# An antibody Fv against the phosphocarrier protein HPr

The binder covered a surface of HPr, a phosphocarrier protein from Actinomycetes, that comprised a methionine-rich helix, part of a second helix, a strand and loops bearing acidic side chains. All structures were modeled, and every verdict on binding was a prediction drawn from the modeled interface, not a measurement.

Target sequence: MFSKTVKVGSSVGLHARPAAKVAQAAADFAEPVTIRSEKGEPVDASSVMMLMTLAAGQGDTLIVESENEAAVRAVSYVLGKDLDI

Starting design: VH: QVQLVESGGGVVQPGGSLRLSCAASGFTFSGSVMHWVRQVPGKGLEWVAIIVYKSSKKYYADSVQGRFTISRDNSKKTLFLRMNSLRAEDTAVYYCAKFSPPLRGRSYWGQGTLVTVSS VL: DIQMTQSPSTLSASVGDRVTITCRASQGKLKSVAWYQQKPGKAPKLLIYKVSNLASGVPSRFSGSGSGTEFTLTITSLQPEDFATYYCQQWYQGFTFGQGTKVEIK

Computed backbone of the complex, before any changes:
Amino acid sequence: MFSKTVKVGSSVGLHARPAAKVAQAAADFAEPVTIRSEKGEPVDASSVMMLMTLAAGQGDTLIVESENEAAVRAVSYVLGKDLDI
Amino acid sequence: QVQLVESGGGVVQPGGSLRLSCAASGFTFSGSVMHWVRQVPGKGLEWVAIIVYKSSKKYYADSVQGRFTISRDNSKKTLFLRMNSLRAEDTAVYYCAKFSPPLRGRSYWGQGTLVTVSS
Amino acid sequence: DIQMTQSPSTLSASVGDRVTITCRASQGKLKSVAWYQQKPGKAPKLLIYKVSNLASGVPSRFSGSGSGTEFTLTITSLQPEDFATYYCQQWYQGFTFGQGTKVEIK
């Protein structure tokens, strides 16, 4: 199990458009990829709706986890970018 | 051990109101995402609503939007569904559910509570 | 919301048969697709999540596959305990279930 801590880069947080970009990155991998807040239960990173349930704002700390290290790196990179609306 | 127990079902007239409750135990309720799912007896499943740890993030199926309200009381580990303006097509068994597919792929459901909307 | 359409609505099979249930999404590029089994009088049980990942405690005769808009659940050697109704569910945008497939054992 690999993990990486990332601060949300999107200036509007994880609303539908940034969440869709994160979900697409996770969807490239067969292995599950999860994202959680420090105190929350993990959500499916390939689900736009589940990502939006994190209610994450810019700069919020999230933890990306997967059995596939490449998936953790790919999703973390997208999550940390300043994604447009 | 995760347990979800629904209550508050019953018979109600069209246009009436009802509040369902779901008592939760065996997990950190305040950090969880909770759902309501319904099933007309002998028919398929229909997702109804989701609520996150913060009560301000709620989403509803189109069929219930504006009529149903999902809420939670984290101190009492209880999930609620307030149903207003009930219609015959709302007759169903209502399940409290915790979908948890990450890591190990698990879902948890209560036993369901029957709501019957009839004259 | 994304609609999920299952086929067939009912299928009859014998113990030992390979059965396949199909679910089509109204929009493409989904990977958040789950499959559930439900027996009469019981709550649904998760079988498959994220298209092809086996849920905890589910026998290996169950498998899931698919991409884009078409997804399948396969049972490679049908057992008597597999007679049930099966549902797909999308998690991508909303949480919409398919209408169900009843598997009847001859």
């Amino acid at each position: 199990m690999f993990s990486k801590t990332v601060k949300v880069g999107s200036s509007v947080g994880l609303h539908a458009r940034p969440a869709a970009k994160v979900a697409q990155a996770a969807a490239d991998f067969a292995e599950p990829v999860t994202i959680r807040s420090e105190k929350g239960e993990p959500v499916d990173a390939s689900s736009v709706m589940m990502l939006m349930t994190l209610a994450a704002g810019q700069g919020d700390t999230l933890i990306v986890e997967s059995e596939n290290e490449a998936a953790v790196r790919a999703v973390s990179y997208v999550l940390g970018k300043d994604l447009d609306i | 051990q995760v347990q979800l127990v629904e209550s508050g079902g019953g018979v109600v007239q069209p246009g009436g109101s009802l509040r369902l409750s779901c008592a939760a135990s065996g997990f950190t309720f305040s950090g969880s995402v909770m759902h309501w799912v319904r099933q007309v007896p002998g028919k398929g499943l229909e997702w109804v609503a989701i609520i996150v740890y913060k009560s301000s993030k709620k989403y509803y199926a189109d069929s219930v939007q504006g009529r149903f309200t999902i809420s939670r009381d984290n101190s009492k580990k209880t999930l609620f569904l307030r149903m207003n303006s009930l219609r015959a097509e709302d007759t169903a068994v209502y399940y409290c559910a915790k979908f948890s597919p990450p890591l190990r792929g698990r879902s948890y459901w209560g036993q369901g509570t029957l709501v019957t909307v009839s004259s | 919301d994304i609609q999920m359409t299952q086929s067939p609505s009912t299928l009859s099979a014998s113990v030992g048969d390979r059965v396949t249930i199909t679910c089509r999404a109204s929009q493409g590029k989904l990977k958040s697709v789950a499959w559930y089994q439900q027996k009469p009088g019981k709550a649904p049980k998760l079988l498959i999540y994220k298209v092809s990942n086996l849920a905890s405690g589910v026998p290996s005769r169950f498998s899931g596959s698919g991409s884009g808009t078409e997804f399948t659940l396969t049972i490679t050697s049908l057992q008597p305990e597999d007679f049930a109704t099966y549902y797909c569910q999308q998690w991508y945008q909303g949480f919409t279930f398919g209408q169900g497939t009843k598997v009847e054992i001859k």

Residues were numbered sequentially along each chain, not by an antibody scheme. Those marked VH or VL belong to the binder, and all others to HPr.

## Variant 1

Changing VL Tyr92 to Asp and VL Gln93 to Pro, both in CDR-L3, ranked far worse than the starting design. VL Tyr92 had packed against Val48 and made backbone hydrogen bonds with Val48 and Met49, while VL Gln93 only grazed Met49. No reliable complex emerged, perhaps because charge suited this nonpolar spot poorly or proline distorted the loop.

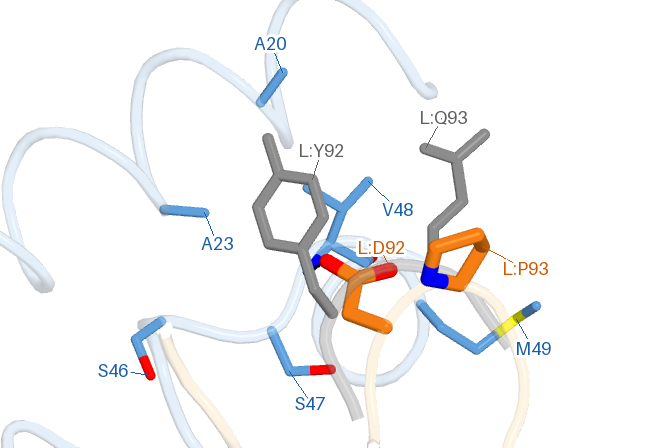
VL Tyr92 to Asp and Gln93 to Pro near HPr Val48 and Met49, with old side chains gray, new ones orange and target residues blue. Here and below, any dashes link polar atoms that lie close in one sampled model; the discussion ignores those that don't recur across predictions.

## Variant 2

With VH Pro102 to Arg, VH Leu103 to Ile and VL Tyr92 to Leu, predicted affinity fell sharply. Both VH residues, in CDR-H3, had rested on Thr34, and the leucine also on Met1. The variant could not be placed with confidence, leaving the cause unclear.

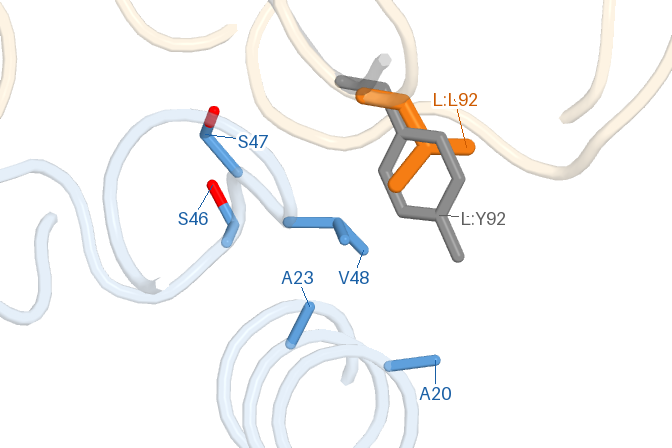
VL Tyr92 to Leu, laid onto the earlier design's pose, near HPr Ser47 and Val48.

## Variant 3

Combining VH Val52 to Leu, VL Asn53 to Trp and VL Tyr92 to Phe ranked far lower. VH Val52, in CDR-H2, had touched Thr53, and VL Asn53, in CDR-L2, had hydrogen-bonded to the Ala30 backbone and lain against Pro32. Either larger replacement may have crowded its site, but the binding geometry was uncertain.

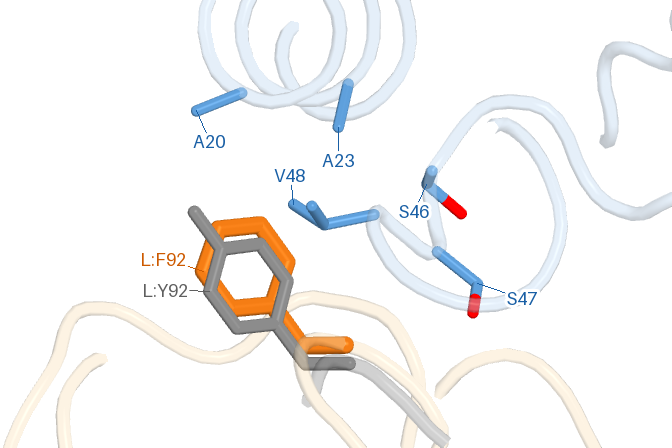
VL Tyr92 to Phe near HPr Ser47 and Val48.

## Variant 4

VL Asn53 to Asp, made alone, was expected to hurt greatly, and gave no dependable complex. Aspartate resembles asparagine in shape but lacks its side-chain hydrogen-bond donor. The amide had probably donated to the Ala30 carbonyl, a role neither aspartate nor the bulky tryptophan would readily fill.

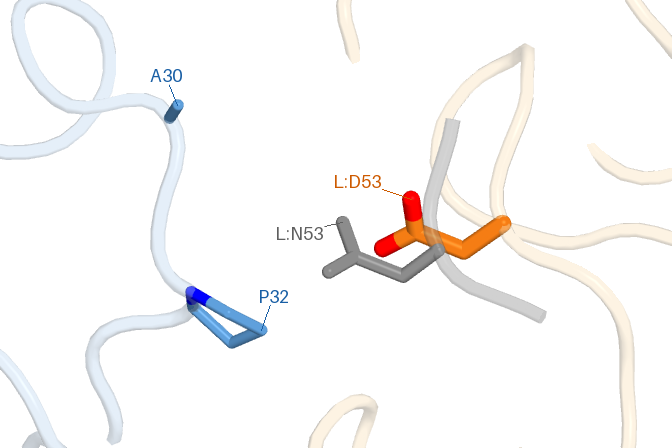
VL Asn53 to Asp beside HPr Ala30 and Pro32.

## Variant 5

VH Tyr53 to Arg, VH Tyr59 to Leu and VL Phe95 to Leu together ranked far worse. The CDR-H2 tyrosines had covered Gly40 and Met49, respectively, while VL Phe95 met Met49 and Met50. Aromatic rings pack well against methionine, so their loss may have mattered, though no trustworthy model could show it.

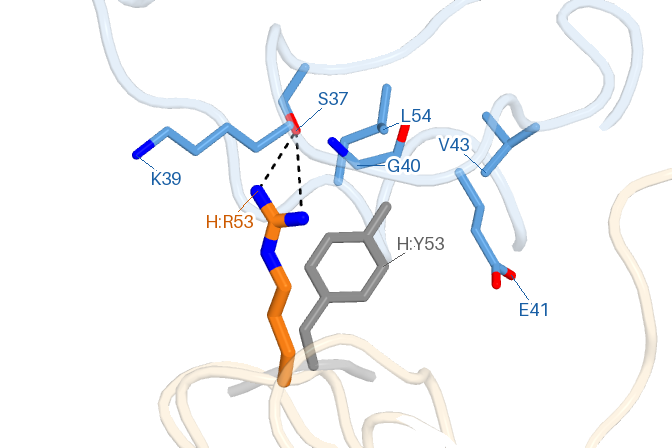
VH Tyr53 to Arg near HPr Ser37, Gly40 and Glu41.

## Variant 6

Predicted affinity dropped steeply with VH Val52 to Leu and VL Ser32 to Val. The serine, in CDR-L1, had hydrogen-bonded to Asp44, Ser46 and the backbone of Ser46 and Ser47. Branched valine may have fitted poorly there, but the pose was unresolved and the leucine could also have been responsible.

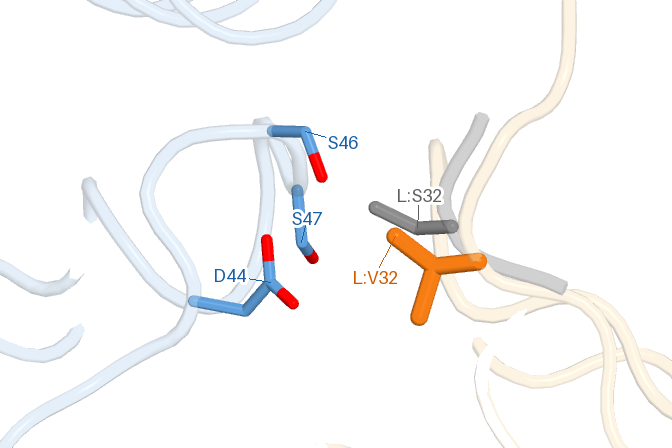
VL Ser32 to Val beside HPr Asp44, Ser46 and Ser47.

## Variant 7

VH Ser56 to Asn with VL Trp91 to Tyr ranked far better and became the best design so far. VH position 56 made no lasting contact in either form. In CDR-L3, tryptophan had packed on Met50; tyrosine instead lay against Asp44 and Ser47 and hydrogen-bonded to Asp44, keeping the backbone bond to Ser47. VL Ser32 lost its bond to Asp44, and VH Tyr53 gained one to Ser37. The new tyrosine was the likelier contributor, although the changes were not separated.

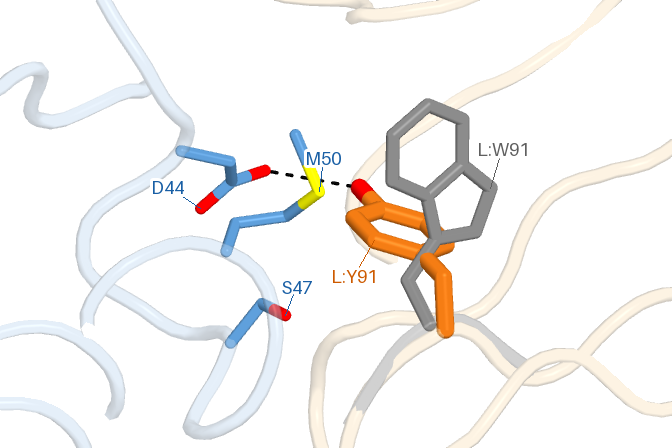
VL Trp91 to Tyr among HPr Asp44, Ser47 and Met50.

## Variant 8

Changing VH Tyr53 to Phe, VH Tyr59 to Arg and VL Tyr92 to Asn ranked far below variant 7. This removed the hydroxyl available to Ser37 and the rings against Met49 and Val48. Without a credible complex, these losses could not be weighed separately.

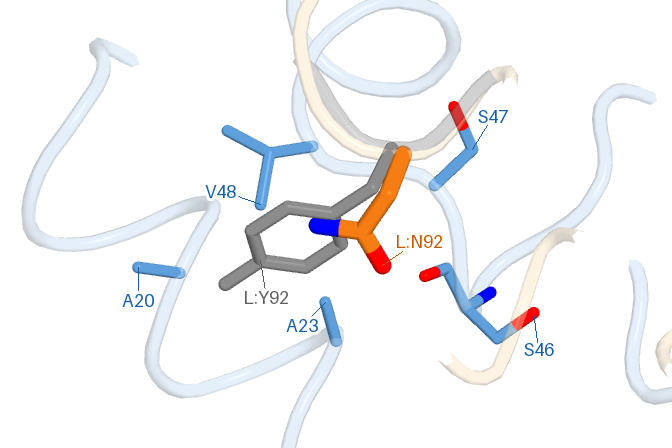
VL Tyr92 to Asn near HPr Ser47 and Val48.

## Variant 9

VH Ser32 to Met plus VL Tyr91 to Gly was expected to hurt badly. In CDR-H1, methionine replaced a hydrogen bond to Glu41 with simple packing. Glycine kept only the backbone bond to Ser47, and VL Ser32 traded its bonds to Ser46 and Ser47 for one to Asp44. Removing the ring plausibly left this patch poorly filled.

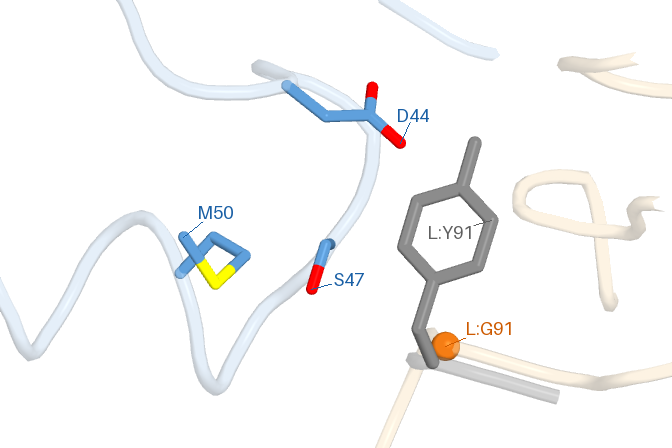
VL Tyr91 to Gly near HPr Asp44, Ser47 and Met50.

## Variant 10

Predicted affinity rose with VH Val52 to Thr, VH Pro101 to Phe and VL Gly94 to Arg, and all three were carried forward. Threonine kept the contact with Thr53, which VH Ile50 now joined. Phenylalanine reached Met50 from CDR-H3, where proline had made no persistent contact, and arginine packed against Met49, which glycine had only brushed. Better coverage of the helix probably outweighed the lost bond from VL Ser32 to the Ser47 backbone.

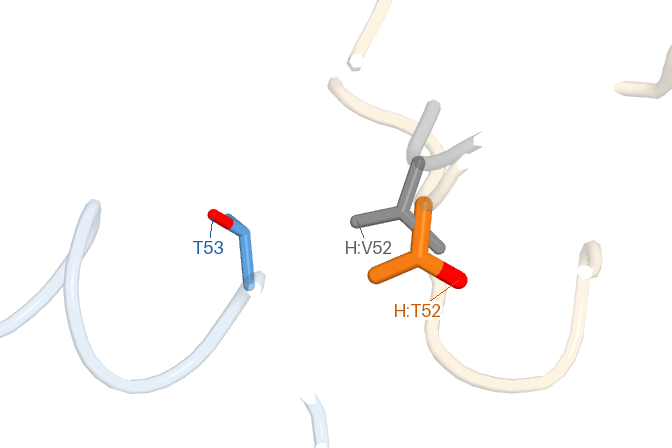
VH Val52 to Thr beside HPr Thr53.

## Variant 11

VH Tyr59 to Ile with VH Phe101 to Trp left the ranking essentially unchanged, so variant 10 was retained. Isoleucine kept Met49 but lost Met52, while tryptophan met Asp44 instead of Met50. VH Trp47 and VH Lys57 picked up Met49 and Met52, respectively, and VH Pro102 lost Val43 and Asp44. Gains and losses apparently balanced.

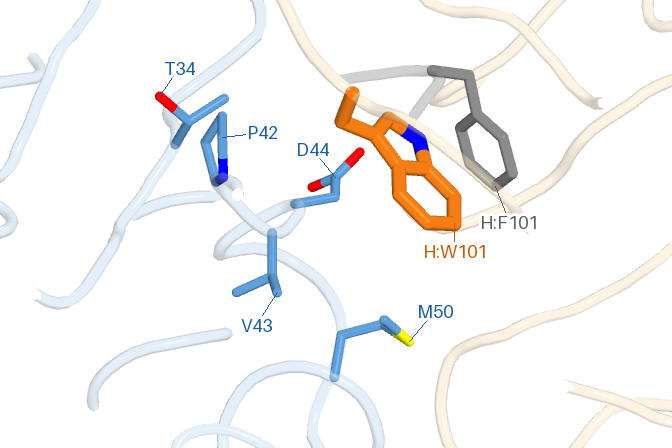
VH Phe101 to Trp near HPr Asp44 and Met50.

## Variant 12

VL Ser32 to Ala ranked higher and was adopted. Alanine gave up the hydrogen bonds to Ser46 but still packed against Ser47, while VL Lys50 gained contact with Ser46. Small size apparently mattered more than the hydroxyl, whose bonds may not have repaid the cost of shedding water.

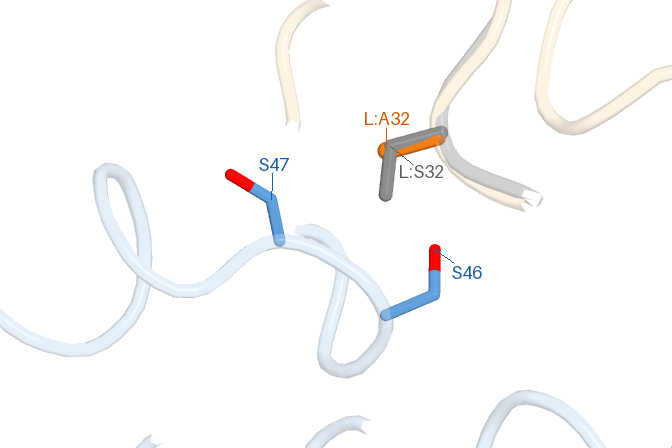
VL Ser32 to Ala beside HPr Ser46 and Ser47.

## Variant 13

VH Pro102 to Gln, VL Ala32 to Asn and VL Phe95 to Met ranked far worse than the best design so far. Glutamine added contact with Pro42, asparagine bonded to Asp44 and Ser46, and methionine lost Met50. VH Ser100 gained a bond to Glu41, and VL Lys50 a salt bridge to Asp44. However, VH Gly31 and VH Ser32 lost their bonds to Glu41, and VH Tyr53 left Gly40. The new polar contacts seemingly failed to compensate.

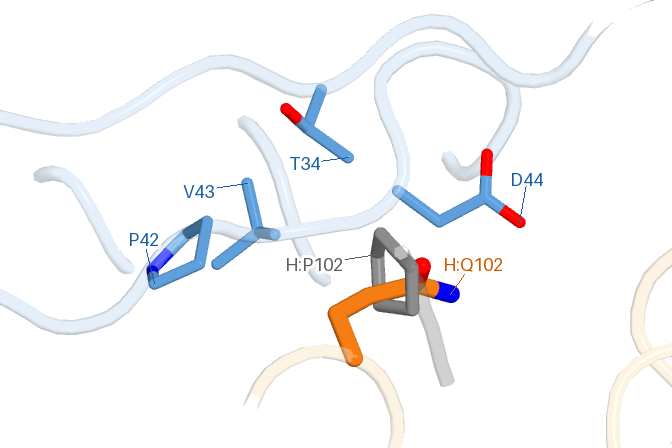
VH Pro102 to Gln among HPr Thr34, Pro42, Val43 and Asp44.

## Variant 14

On its own, VL Tyr91 to Ser lowered predicted affinity. The backbone bond to Ser47 survived, but the packing on Asp44 and Ser47 and the hydrogen bond to Asp44 disappeared. Serine's hydroxyl presumably could not reach far enough. As with glycine, the result suggested that the position needed a substantial side chain.

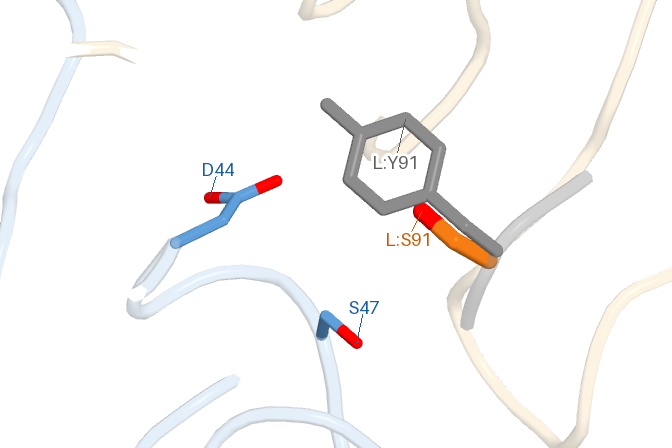
VL Tyr91 to Ser near HPr Asp44 and Ser47.

## Variant 15

Together, VH Gly31 to Ser, VH Ser32 to Ala and VH Pro102 to Thr were expected to help, and replaced variant 12 as the best design so far. VH Ser31 kept the backbone bond to Glu41, adding a bond to the Lys39 backbone and packing on Gly40, while alanine gave up a bond to Glu41. Threonine kept Thr34 but exchanged Val43 and Asp44 for Pro42. VH Phe101 gained Asp44, and VH Leu103 gained Glu67. A closer fit to the Lys39 loop may explain the improvement, though no change was tested alone.

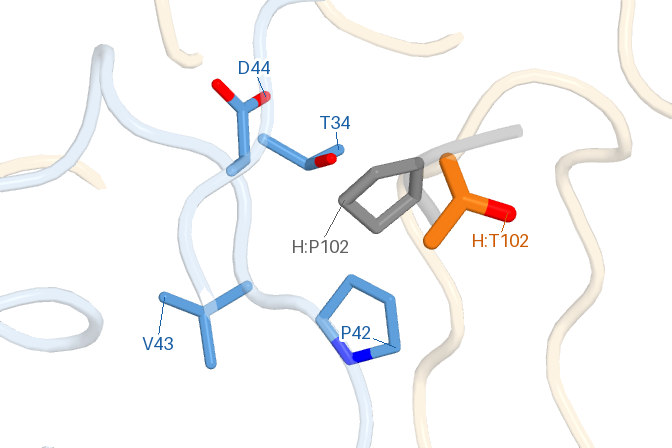
VH Pro102 to Thr near HPr Thr34, Pro42, Val43 and Asp44.

## Variant 16

VH Ile50 to Leu, VH Lys98 to Phe and VL Tyr92 to Met ranked lower than variant 15. Leucine added Met49 to its Thr53 contact, and methionine preserved the backbone bonds and Val48 packing while also touching Ser47. Phenylalanine, in CDR-H3, replaced the salt bridge to Glu41 with mere packing. Leaving that acid without its charged partner was a plausible cause.

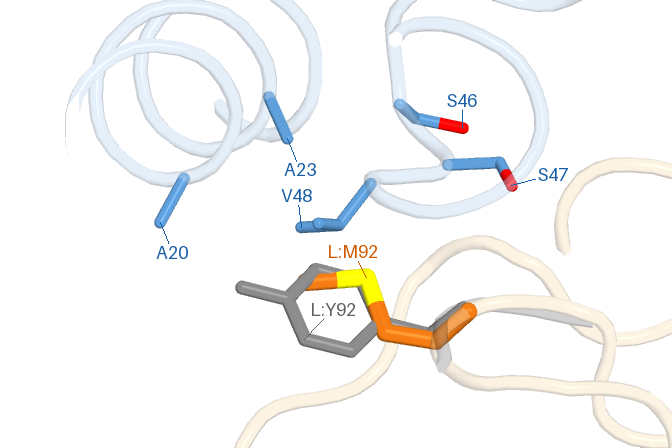
VL Tyr92 to Met near HPr Ser47 and Val48.

## What the predictions favored

Variant 15 was the best overall, ranking far above the start with a confidently modeled interface.

Final design: VH: QVQLVESGGGVVQPGGSLRLSCAASGFTFSSAVMHWVRQVPGKGLEWVAIITYKSNKKYYADSVQGRFTISRDNSKKTLFLRMNSLRAEDTAVYYCAKFSFTLRGRSYWGQGTLVTVSS VL: DIQMTQSPSTLSASVGDRVTITCRASQGKLKAVAWYQQKPGKAPKLLIYKVSNLASGVPSRFSGSGSGTEFTLTITSLQPEDFATYYCQQYYQRFTFGQGTKVEIK

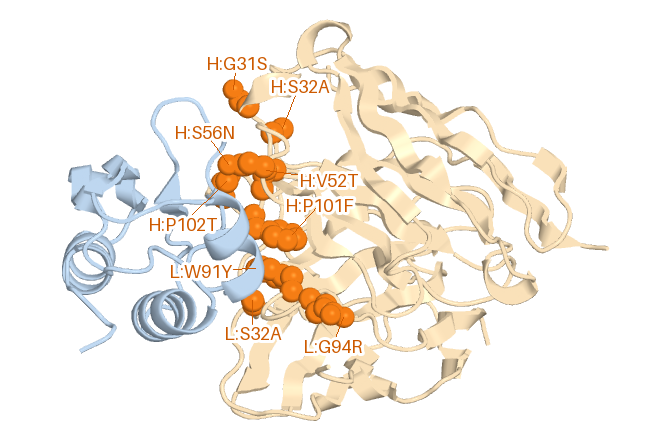
The final complex, with HPr pale blue, the binder pale orange and side chains that differ from the start as orange spheres.

Around Asp44 and Ser47, the predictions favored tyrosine at VL 91, which offered both a ring and a hydroxyl, and small alanine at VL 32. The Ala30 backbone appeared to need an amide donor at VL 53. Single changes supported these three preferences.

Other preferences were inferred from combined changes. The helix spanning Val48 to Thr53 suited broad packing from VL Tyr92, VL Arg94, VL Phe95 and VH Tyr59, with compact VH Thr52 at its far end. The stretch from Ser37 to Glu41 suited hydrogen bonds from VH Ser31 and VH Tyr53 and a positive charge at VH 98. Between these regions, VH Phe101 and VH Thr102 covered Asp44, Pro42 and Thr34.

The predictions argued against an acid at VL 53 or a small residue at VL 91. Less firmly, they discouraged enlarging VL 32, removing the Glu41 salt bridge and replacing several interface aromatics at once.